# Fitting a nanobody to a bacterial HEPN protein

The surface this nanobody covers is part helix and part loop. The target, a bacterial RiboL-PSP-HEPN domain-containing protein, presents a helical face where acidic side chains lie beside a phenylalanine and a threonine. Next to it, the loop that follows the helix meets a segment near the N-terminus.

Target sequence: MFLLSDSQSDRHTRIRTFKGQEASIGALLATIDFEWTVRRAVLACGTSPNSTIRNEVLQRCSGIDAYRDAWKSEVVPRFGKPLPTVVTNWSYIKTQAFPFRHRVVHGVRGASGAKYSNDRRDALLRASVDVVEFASTQNIELYGRLPVRRKKAVQ

Starting nanobody: QVQLVESGGGLVQAGGSLRLSCAASGFTFSENVMAWYRQAPGKEREWVAAISPRIQFIRYADSVKGRFTISRDNAKNTVYLQMNSLKPEDTAVYYCNVKIERSYYYIENYWGQGTQVTVSA

Co-folded model of the target and the binder:
């Protein structure tokens, strides 16, 4: 589990400790880390008020295509970069690494299963780093204190 | 101990060029976004440019686009700002910057001492 005392690097180090027959746990945690990172980036880098993004945009996101679409609607208008251009090896993330969370782990054993899981884990951890670095080049520190965009009052 | 040391500032006529350097130490340079800021007399410090560790993301302030180029050499732990077609309004102290995530919600912000750039008409 992730701790409030952890930096992104600390979380990634912890995720990499899952090896051997537990390697699929590392891949699943990397998937969760990527989702968390993208959701936070849409909130921080988005156009709409924070409450709208949390309650309407992100609440409906299920799967990688929904995150890409949320990014297109909220982030691209501000910064001009679609999520597929931010993430290294987007095709692999979309078709192989991210969907792994849906696969039953039956038949995965020992070291041969570990490489399959570790490759997906590493791709997802890199994708999370890409998102953080993108935001940081826009002067937005995703895991720092974020500014709040509020709805305008109705008169 | 994080240290950022800028150099390469000076006096130059409008239309001229300068190349700023920032030597960095005390952190993993190859894993951090580096930035340049500037502060003119009587004004707030403003962001100028940023570059990601693998150079996949580079961004410039609108006022310097097409004239300034940020680059980095990870082997030398150095970030550069090539400033061409300089204008009097570019006159400022230029600062190297890094923001380092220490923990969740805790970002430490580090600055160099600055290097003066003066552009005469």
């Amino acid at each position: 589990m992730f701790l409030l005392s952890d930096s992104q690097s600390d979380r990634h180090t912890r995720i990499r400790t899952f090896k051997g027959q537990e390697a699929s746990i590392g891949a699943l945690l990397a998937t969760i880390d990527f989702e968390w990172t993208v959701r936070r980036a849409v909130l921080a880098c988005g156009t709409s008020p924070n409450s709208t993004i949390r309650n309407e945009v992100l609440q409906r996101c299920s799967g990688i295509d929904a995150y890409r679409d949320a990014w297109k609607s909220e982030v691209v208008p501000r910064f001009g970069k679609p999520l597929p251009t931010v993430v290294t090896n987007w095709s692999y993330i979309k078709t192989q690494a991210f969907p792994f969370r849906h696969r039953v782990v039956h038949g995965v054993r020992g070291a041969s299963g570990a490489k399959y899981s570790n490759d997906r884990r590493d791709a997802l951890l890199r994708a999370s780093v890409d998102v953080v670095e993108f935001a940081s080049t826009q002067n937005i520190e995703l895991y720092g204190r974020l500014p709040v965009r509020r709805k305008k009052a109705v008169q | 101990q994080v240290q950022l040391v800028e150099s390469g500032g000076g006096l130059v006529q409008a239309g001229g060029s300068l190349r700023l350097s920032c030597a960095a130490s005390g952190f993993t340079f190859s894993e951090n976004v580096m930035a340049w800021y500037r502060q003119a007399p009587g004004k707030e410090r403003e962001w100028v440019a940023a570059i990601s560790p693998r150079i996949q993301f580079i961004r410039y302030a609108d006022s310097v686009k097409g004239r300034f180029t940020i680059s980095r050499d990870n082997a030398k732990n150095t970030v550069y700002l090539q400033m061409n077609s300089l204008k009097p309004e570019d006159t400022a102290v230029y600062y190297c910057n890094v923001k380092i995530e220490r923990s969740y919600y805790y970002i430490e912000n580090y600055w160099g001492q600055g290097t003066q750039v003066t552009v005469s008409a």

In the starting model, the binder's CDR1 and CDR2 loops cover the target helix from Asp130 to Gln138, while CDR3 reaches target Glu141, Tyr143 and the stretch from Leu4 to Gln8. All structures and binding changes described here are predicted by computer rather than measured at the bench. Each mutant is compared with the reference, meaning the best design so far.

## V33S

V33S, in CDR1, sends computed binding sharply down. The binder's Val33 rests against target Glu133, Ser136 and Thr137, and with serine there the nanobody cannot be placed reliably. A smaller, polar side chain probably covers this part of the helix too poorly. The starting design remains the reference.

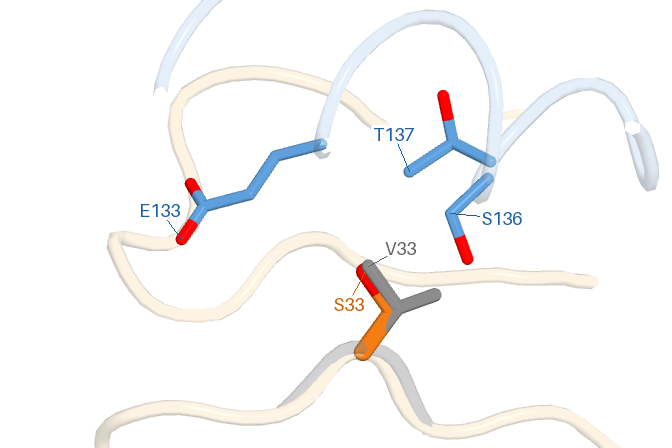
V33S overlaid on the reference pose, with the old side chain gray, the new one orange, and target Glu133, Ser136 and Thr137 blue. Dashes in these pictures mark polar contacts in a single prediction; the discussion ignores those that don't recur across predictions.

## E108R

With E108R, in CDR3, computed binding goes up. Neither side chain touches the target consistently. Elsewhere, binder Tyr104 gains contact with target Ser5 but loses a backbone hydrogen bond to Leu4, and binder Arg54 stops pressing against target Arg126.

These shifts do not clearly explain the gain, though a more positive binder may suit the acidic site. E108R is carried forward.

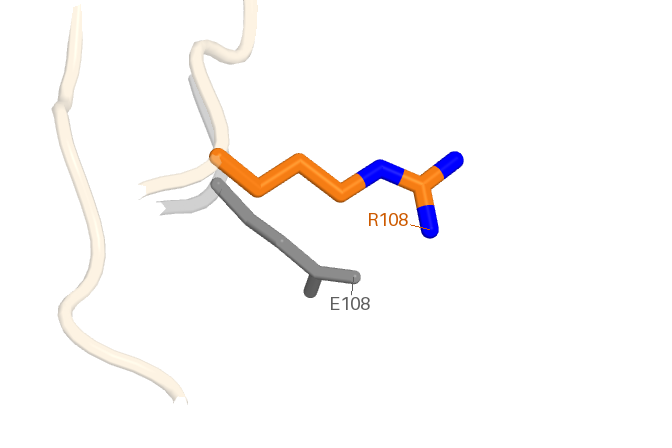
E108R, with no target residue near enough to be drawn.

## E101R, Y105D and I107S

Combining E101R, Y105D and I107S in CDR3 leaves computed binding about the same. Binder Glu101 lies against target Ser7 and Tyr143 and hydrogen-bonds to the Gln8 backbone. Arginine keeps Tyr143 but trades the rest for contact with Val132 and a salt bridge to Glu141.

Binder Asp105 only grazes the target, losing the tyrosine's contact with Gly144 and backbone bond to Tyr143. Binder Ser107 gives up isoleucine's packing against Glu141, Tyr143 and Gly144, but it and neighbouring Tyr106 now bond to the target's Tyr143 backbone. Gains and losses may cancel, and none of these substitutions is kept.

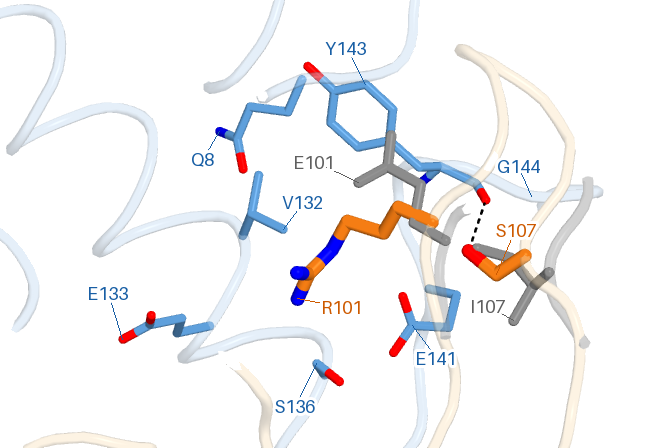
E101R and I107S among target residues including Val132, Glu141 and Tyr143.

## E101L

Computed binding rises with E101L. The binder's leucine still touches target Ser7 and Tyr143, although the bond to Gln8 is gone. An uncharged side chain plausibly fits here more easily, since shielding a glutamate from water is costly.

Other contacts shift too. Binder Arg59 leaves target Phe79 and engages Thr137, binder Tyr105 moves its backbone bond from target Tyr143 to Arg145, and binder Tyr37 loses its bond to target Asn139. The reference now carries E101L and E108R.

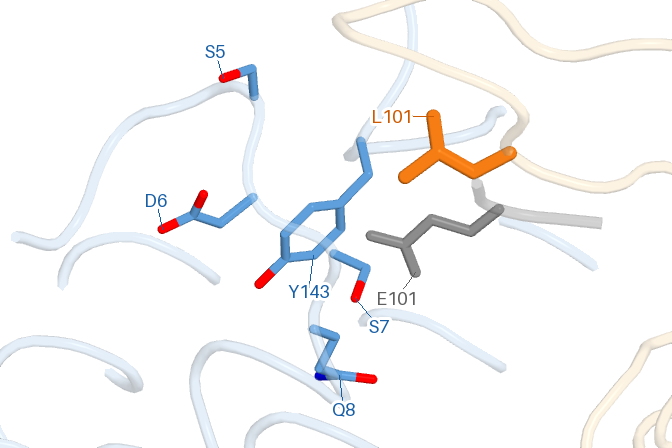
E101L beside target Ser7, Gln8 and Tyr143.

## Q56K

Q56K, in CDR2, makes little difference to computed binding. Binder Gln56 hydrogen-bonds to target Arg126 and Asp130. Lysine instead forms a salt bridge with Asp130 and bonds to Thr88 and the Val86 backbone, while binder Phe57 gains contact with Asp130. The new polar partners seem worth about as much as the old, and the reference keeps glutamine.

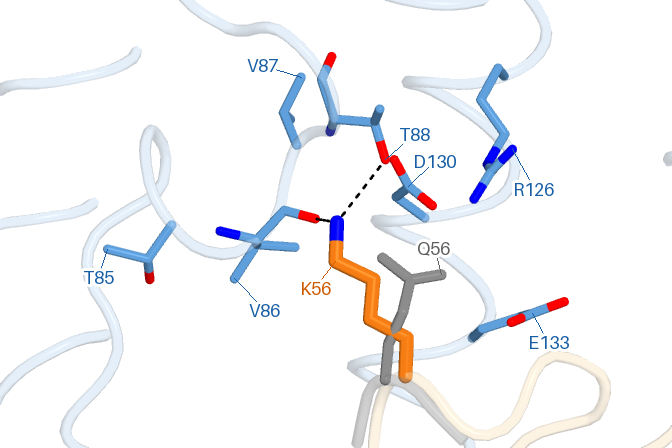
Q56K with target Val86, Thr88, Arg126 and Asp130.

## P53D

Computed binding falls steeply with P53D. The binder's Pro53, in CDR2, sits against target Glu133, and the mutant yields no dependable model of the complex. Aspartate would bring like charges together, and it also removes a ring that may hold the loop in shape. Proline stays.

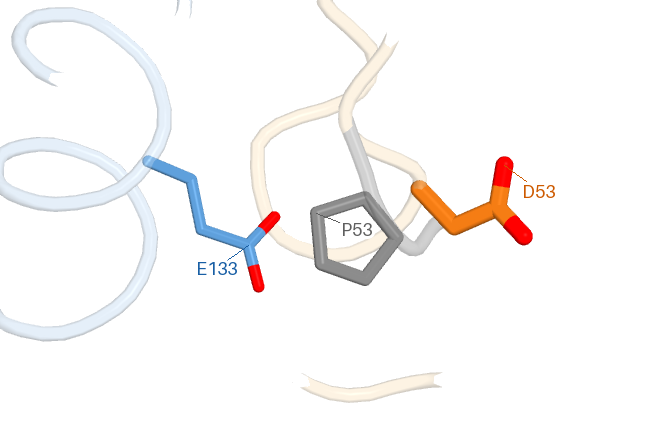
P53D superimposed on the reference pose beside target Glu133.

## F57L

F57L brings a large drop in computed binding and is set aside. Binder Phe57, also in CDR2, spreads across target Lys81, Val86, Glu133, Phe134 and Thr137. With leucine, the binder's position becomes uncertain. Leucine is hydrophobic too, so the patch probably needs the reach or flat face of the ring.

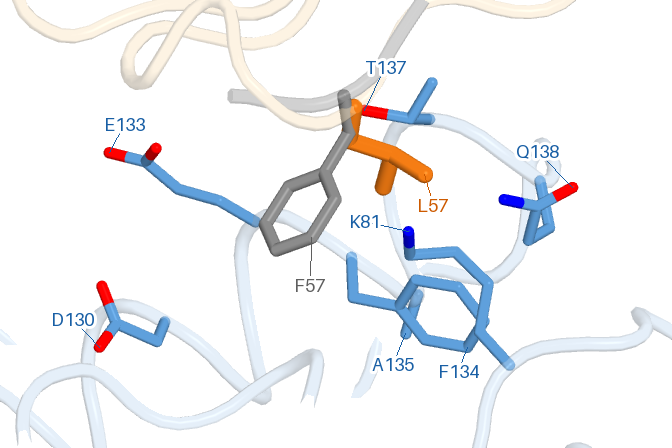
F57L placed on the reference pose near target Lys81, Glu133, Phe134 and Thr137.

## P53K

With P53K, computed binding goes far down. Lysine could in principle pair with target Glu133, which the binder's proline touches, yet no convincing bound arrangement emerges. Because both charges fail here, losing proline's compact, rigid shape is a likelier cause than repulsion alone. The reference is unchanged.

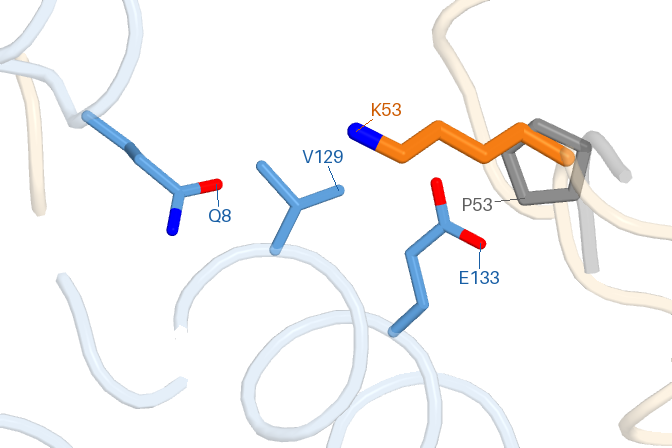
P53K overlaid on the reference pose with target Gln8, Val129 and Glu133.

## F57I

F57I lowers computed binding greatly. The binder's ring had covered the patch around target Val86, Phe134 and Thr137, and the isoleucine model is too uncertain to show what replaces those contacts. Together with the leucine result, this suggests that a branched aliphatic chain cannot stand in for the ring. Phe57 is retained.

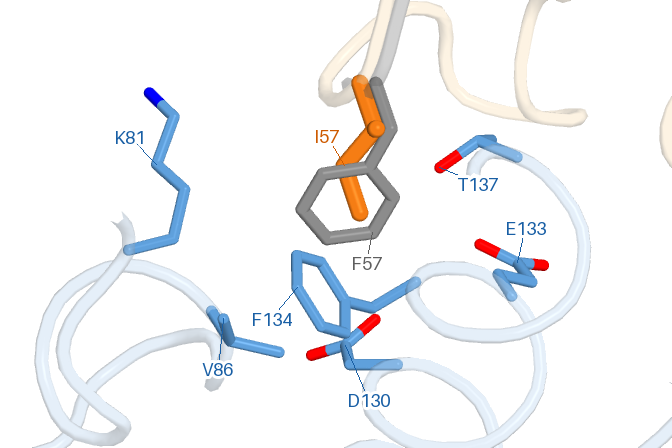
F57I among target residues including Val86, Phe134 and Thr137.

## S52Y

Computed binding plunges when S52Y is made in CDR2. Binder Ser52 only brushes target Glu133 and Thr137, but the tyrosine mutant has no reliable docking position. Light contact need not mean spare room: the bulky ring may crowd the helix or distort its own loop. Serine remains.

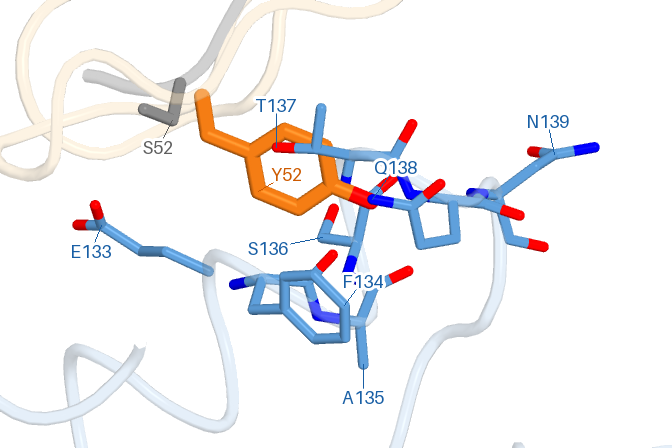
S52Y set onto the reference pose along target residues Glu133 to Asn139.

## V33A, Y104L and Y105E

Together, V33A, Y104L and Y105E drive computed binding far down. In the reference, binder Val33 touches target Ser136 and binder Tyr104 touches Ser5. Binder Tyr105 lies against target Gly144 and Arg145, with a backbone bond to the latter.

The mutant cannot be positioned with confidence. Lost packing in CDR1, CDR3 or both could be responsible, but no single substitution can be blamed. All are discarded.

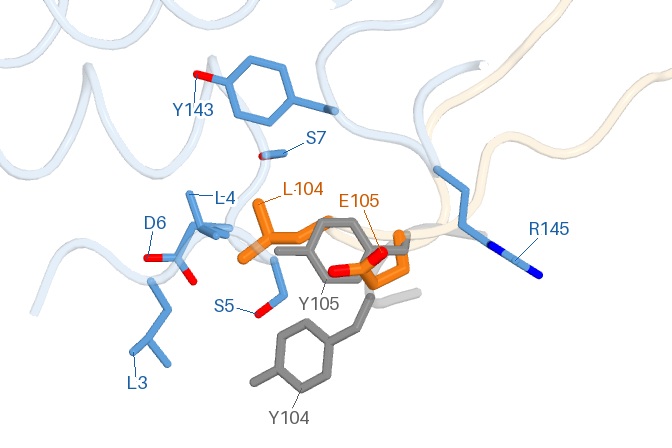
Y104L and Y105E overlaid on the reference pose near target Leu4, Ser5, Tyr143 and Arg145.

## Q56R

Computed binding holds roughly steady with Q56R. In place of glutamine's bonds to target Arg126 and Asp130, the binder's arginine makes a salt bridge to Asp130 and bonds to Thr88 and the backbones of Thr85 and Val86. As with lysine, the added contacts may only repay the cost of ordering a long, well-hydrated side chain. The reference stands.

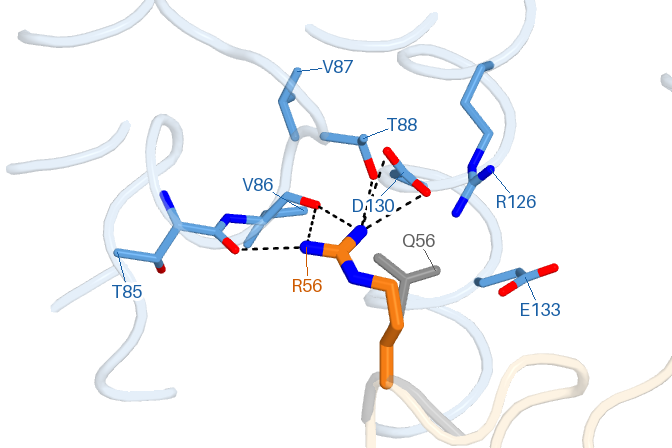
Q56R with target Thr85, Val86, Thr88 and Asp130.

## Q56E

Q56E cuts computed binding severely and is dropped. Glutamate is nearly the shape of the binder's Gln56, which bonds to target Arg126 and Asp130, yet it gives no trustworthy complex. Charge is the likely reason: a carboxylate cannot donate a hydrogen bond to target Asp130 and would be repelled by it and nearby Glu133.

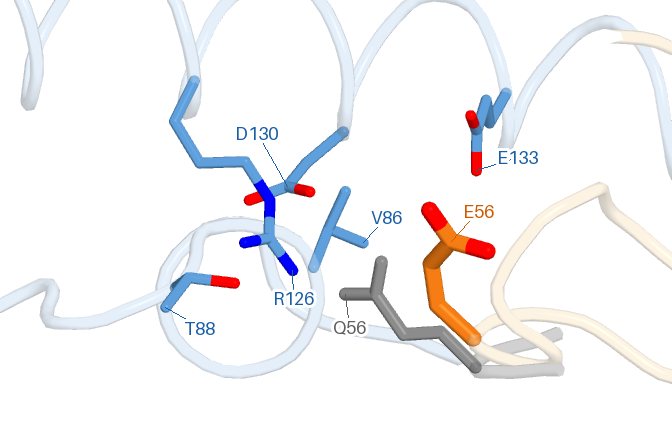
Q56E superimposed on the reference pose near target Arg126, Asp130 and Glu133.

## S30D, Q56N and L101Q

Computed binding goes up with S30D, Q56N and L101Q combined. Binder position 30, in CDR1, has no consistent target contact before or after. The shorter Asn56 loses glutamine's hydrogen bonds and only skims target Asp130. Binder Gln101 keeps leucine's contacts with target Ser7 and Tyr143 and restores the bond to the Gln8 backbone.

Elsewhere, binder Val33 gains contact with target Glu133, Ser103 with target Ser5, and Tyr37 bonds again to target Asn139. Binder Lys99 loses its bond to Asn139, and Arg59 lets go of target Thr137.

Gln101 may help by offering glutamate's hydrogen bond without its charge, but its effect is not isolated. All three substitutions enter the reference.

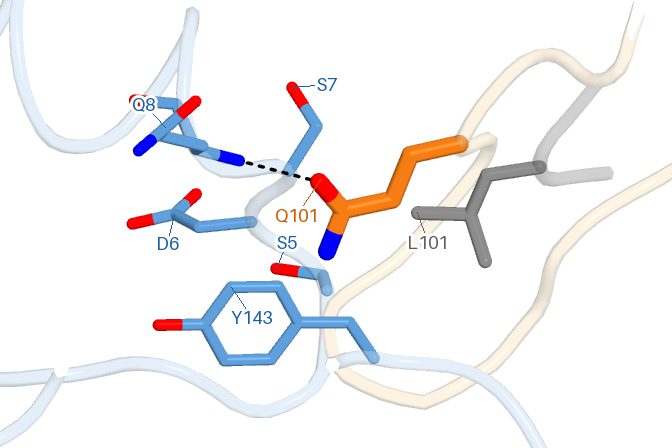
L101Q beside target Ser7, Gln8 and Tyr143.

## S52I

S52I takes computed binding sharply down. Binder Ser52 makes only glancing contact with target Thr137, and isoleucine leaves the complex without a well-defined arrangement. As with tyrosine, the side chain may simply be too large, although serine's hydroxyl could also support the loop. Ser52 is kept.

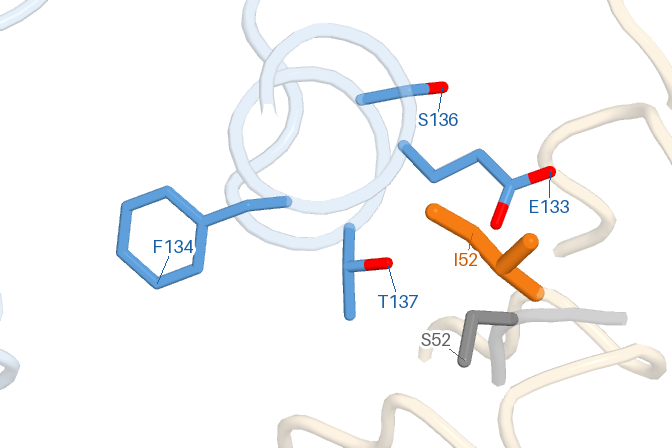
S52I placed on the reference pose with target Glu133, Phe134, Ser136 and Thr137.

## The resulting design: S30D, Q56N, E101Q and E108R

The best design differs from the start by S30D, Q56N, E101Q and E108R. Its computed binding is far better than the starting nanobody's, and its interface is predicted with confidence.

Final sequence: QVQLVESGGGLVQAGGSLRLSCAASGFTFDENVMAWYRQAPGKEREWVAAISPRINFIRYADSVKGRFTISRDNAKNTVYLQMNSLKPEDTAVYYCNVKIQRSYYYIRNYWGQGTQVTVSA

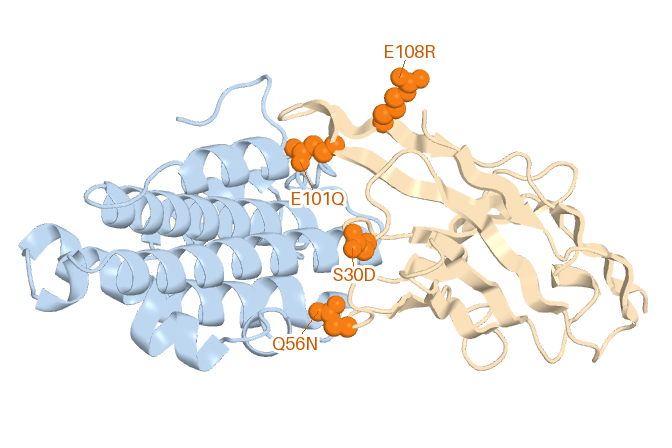
The final complex, with the target pale blue, the binder pale orange, and the S30D, Q56N, E101Q and E108R side chains as orange spheres.

## What this target wants from a binder

Against the target helix, the predictions favor a close fit from the binder: an aromatic ring at 57, proline at 53, valine at 33 and a small serine at 52. In the final model, binder Arg54 also forms salt bridges with target Asp130 and Glu133, though no mutant tests it.

On the loop side, they favor an uncharged residue at binder position 101, against target Ser7 and Tyr143. Binder Tyr104, Tyr105 and Ile107 cover the surface around target Leu4 and Tyr143, but their separate contributions are unresolved. Arginine is preferred to glutamate at binder position 108, even without direct contact.

Binder position 56 tolerates amides and positive side chains, with no clear predicted reward for an extra salt bridge. The changes to avoid are a negative charge there, bulk at 52, either charge at 53, serine at 33, and a branched aliphatic chain in place of Phe57.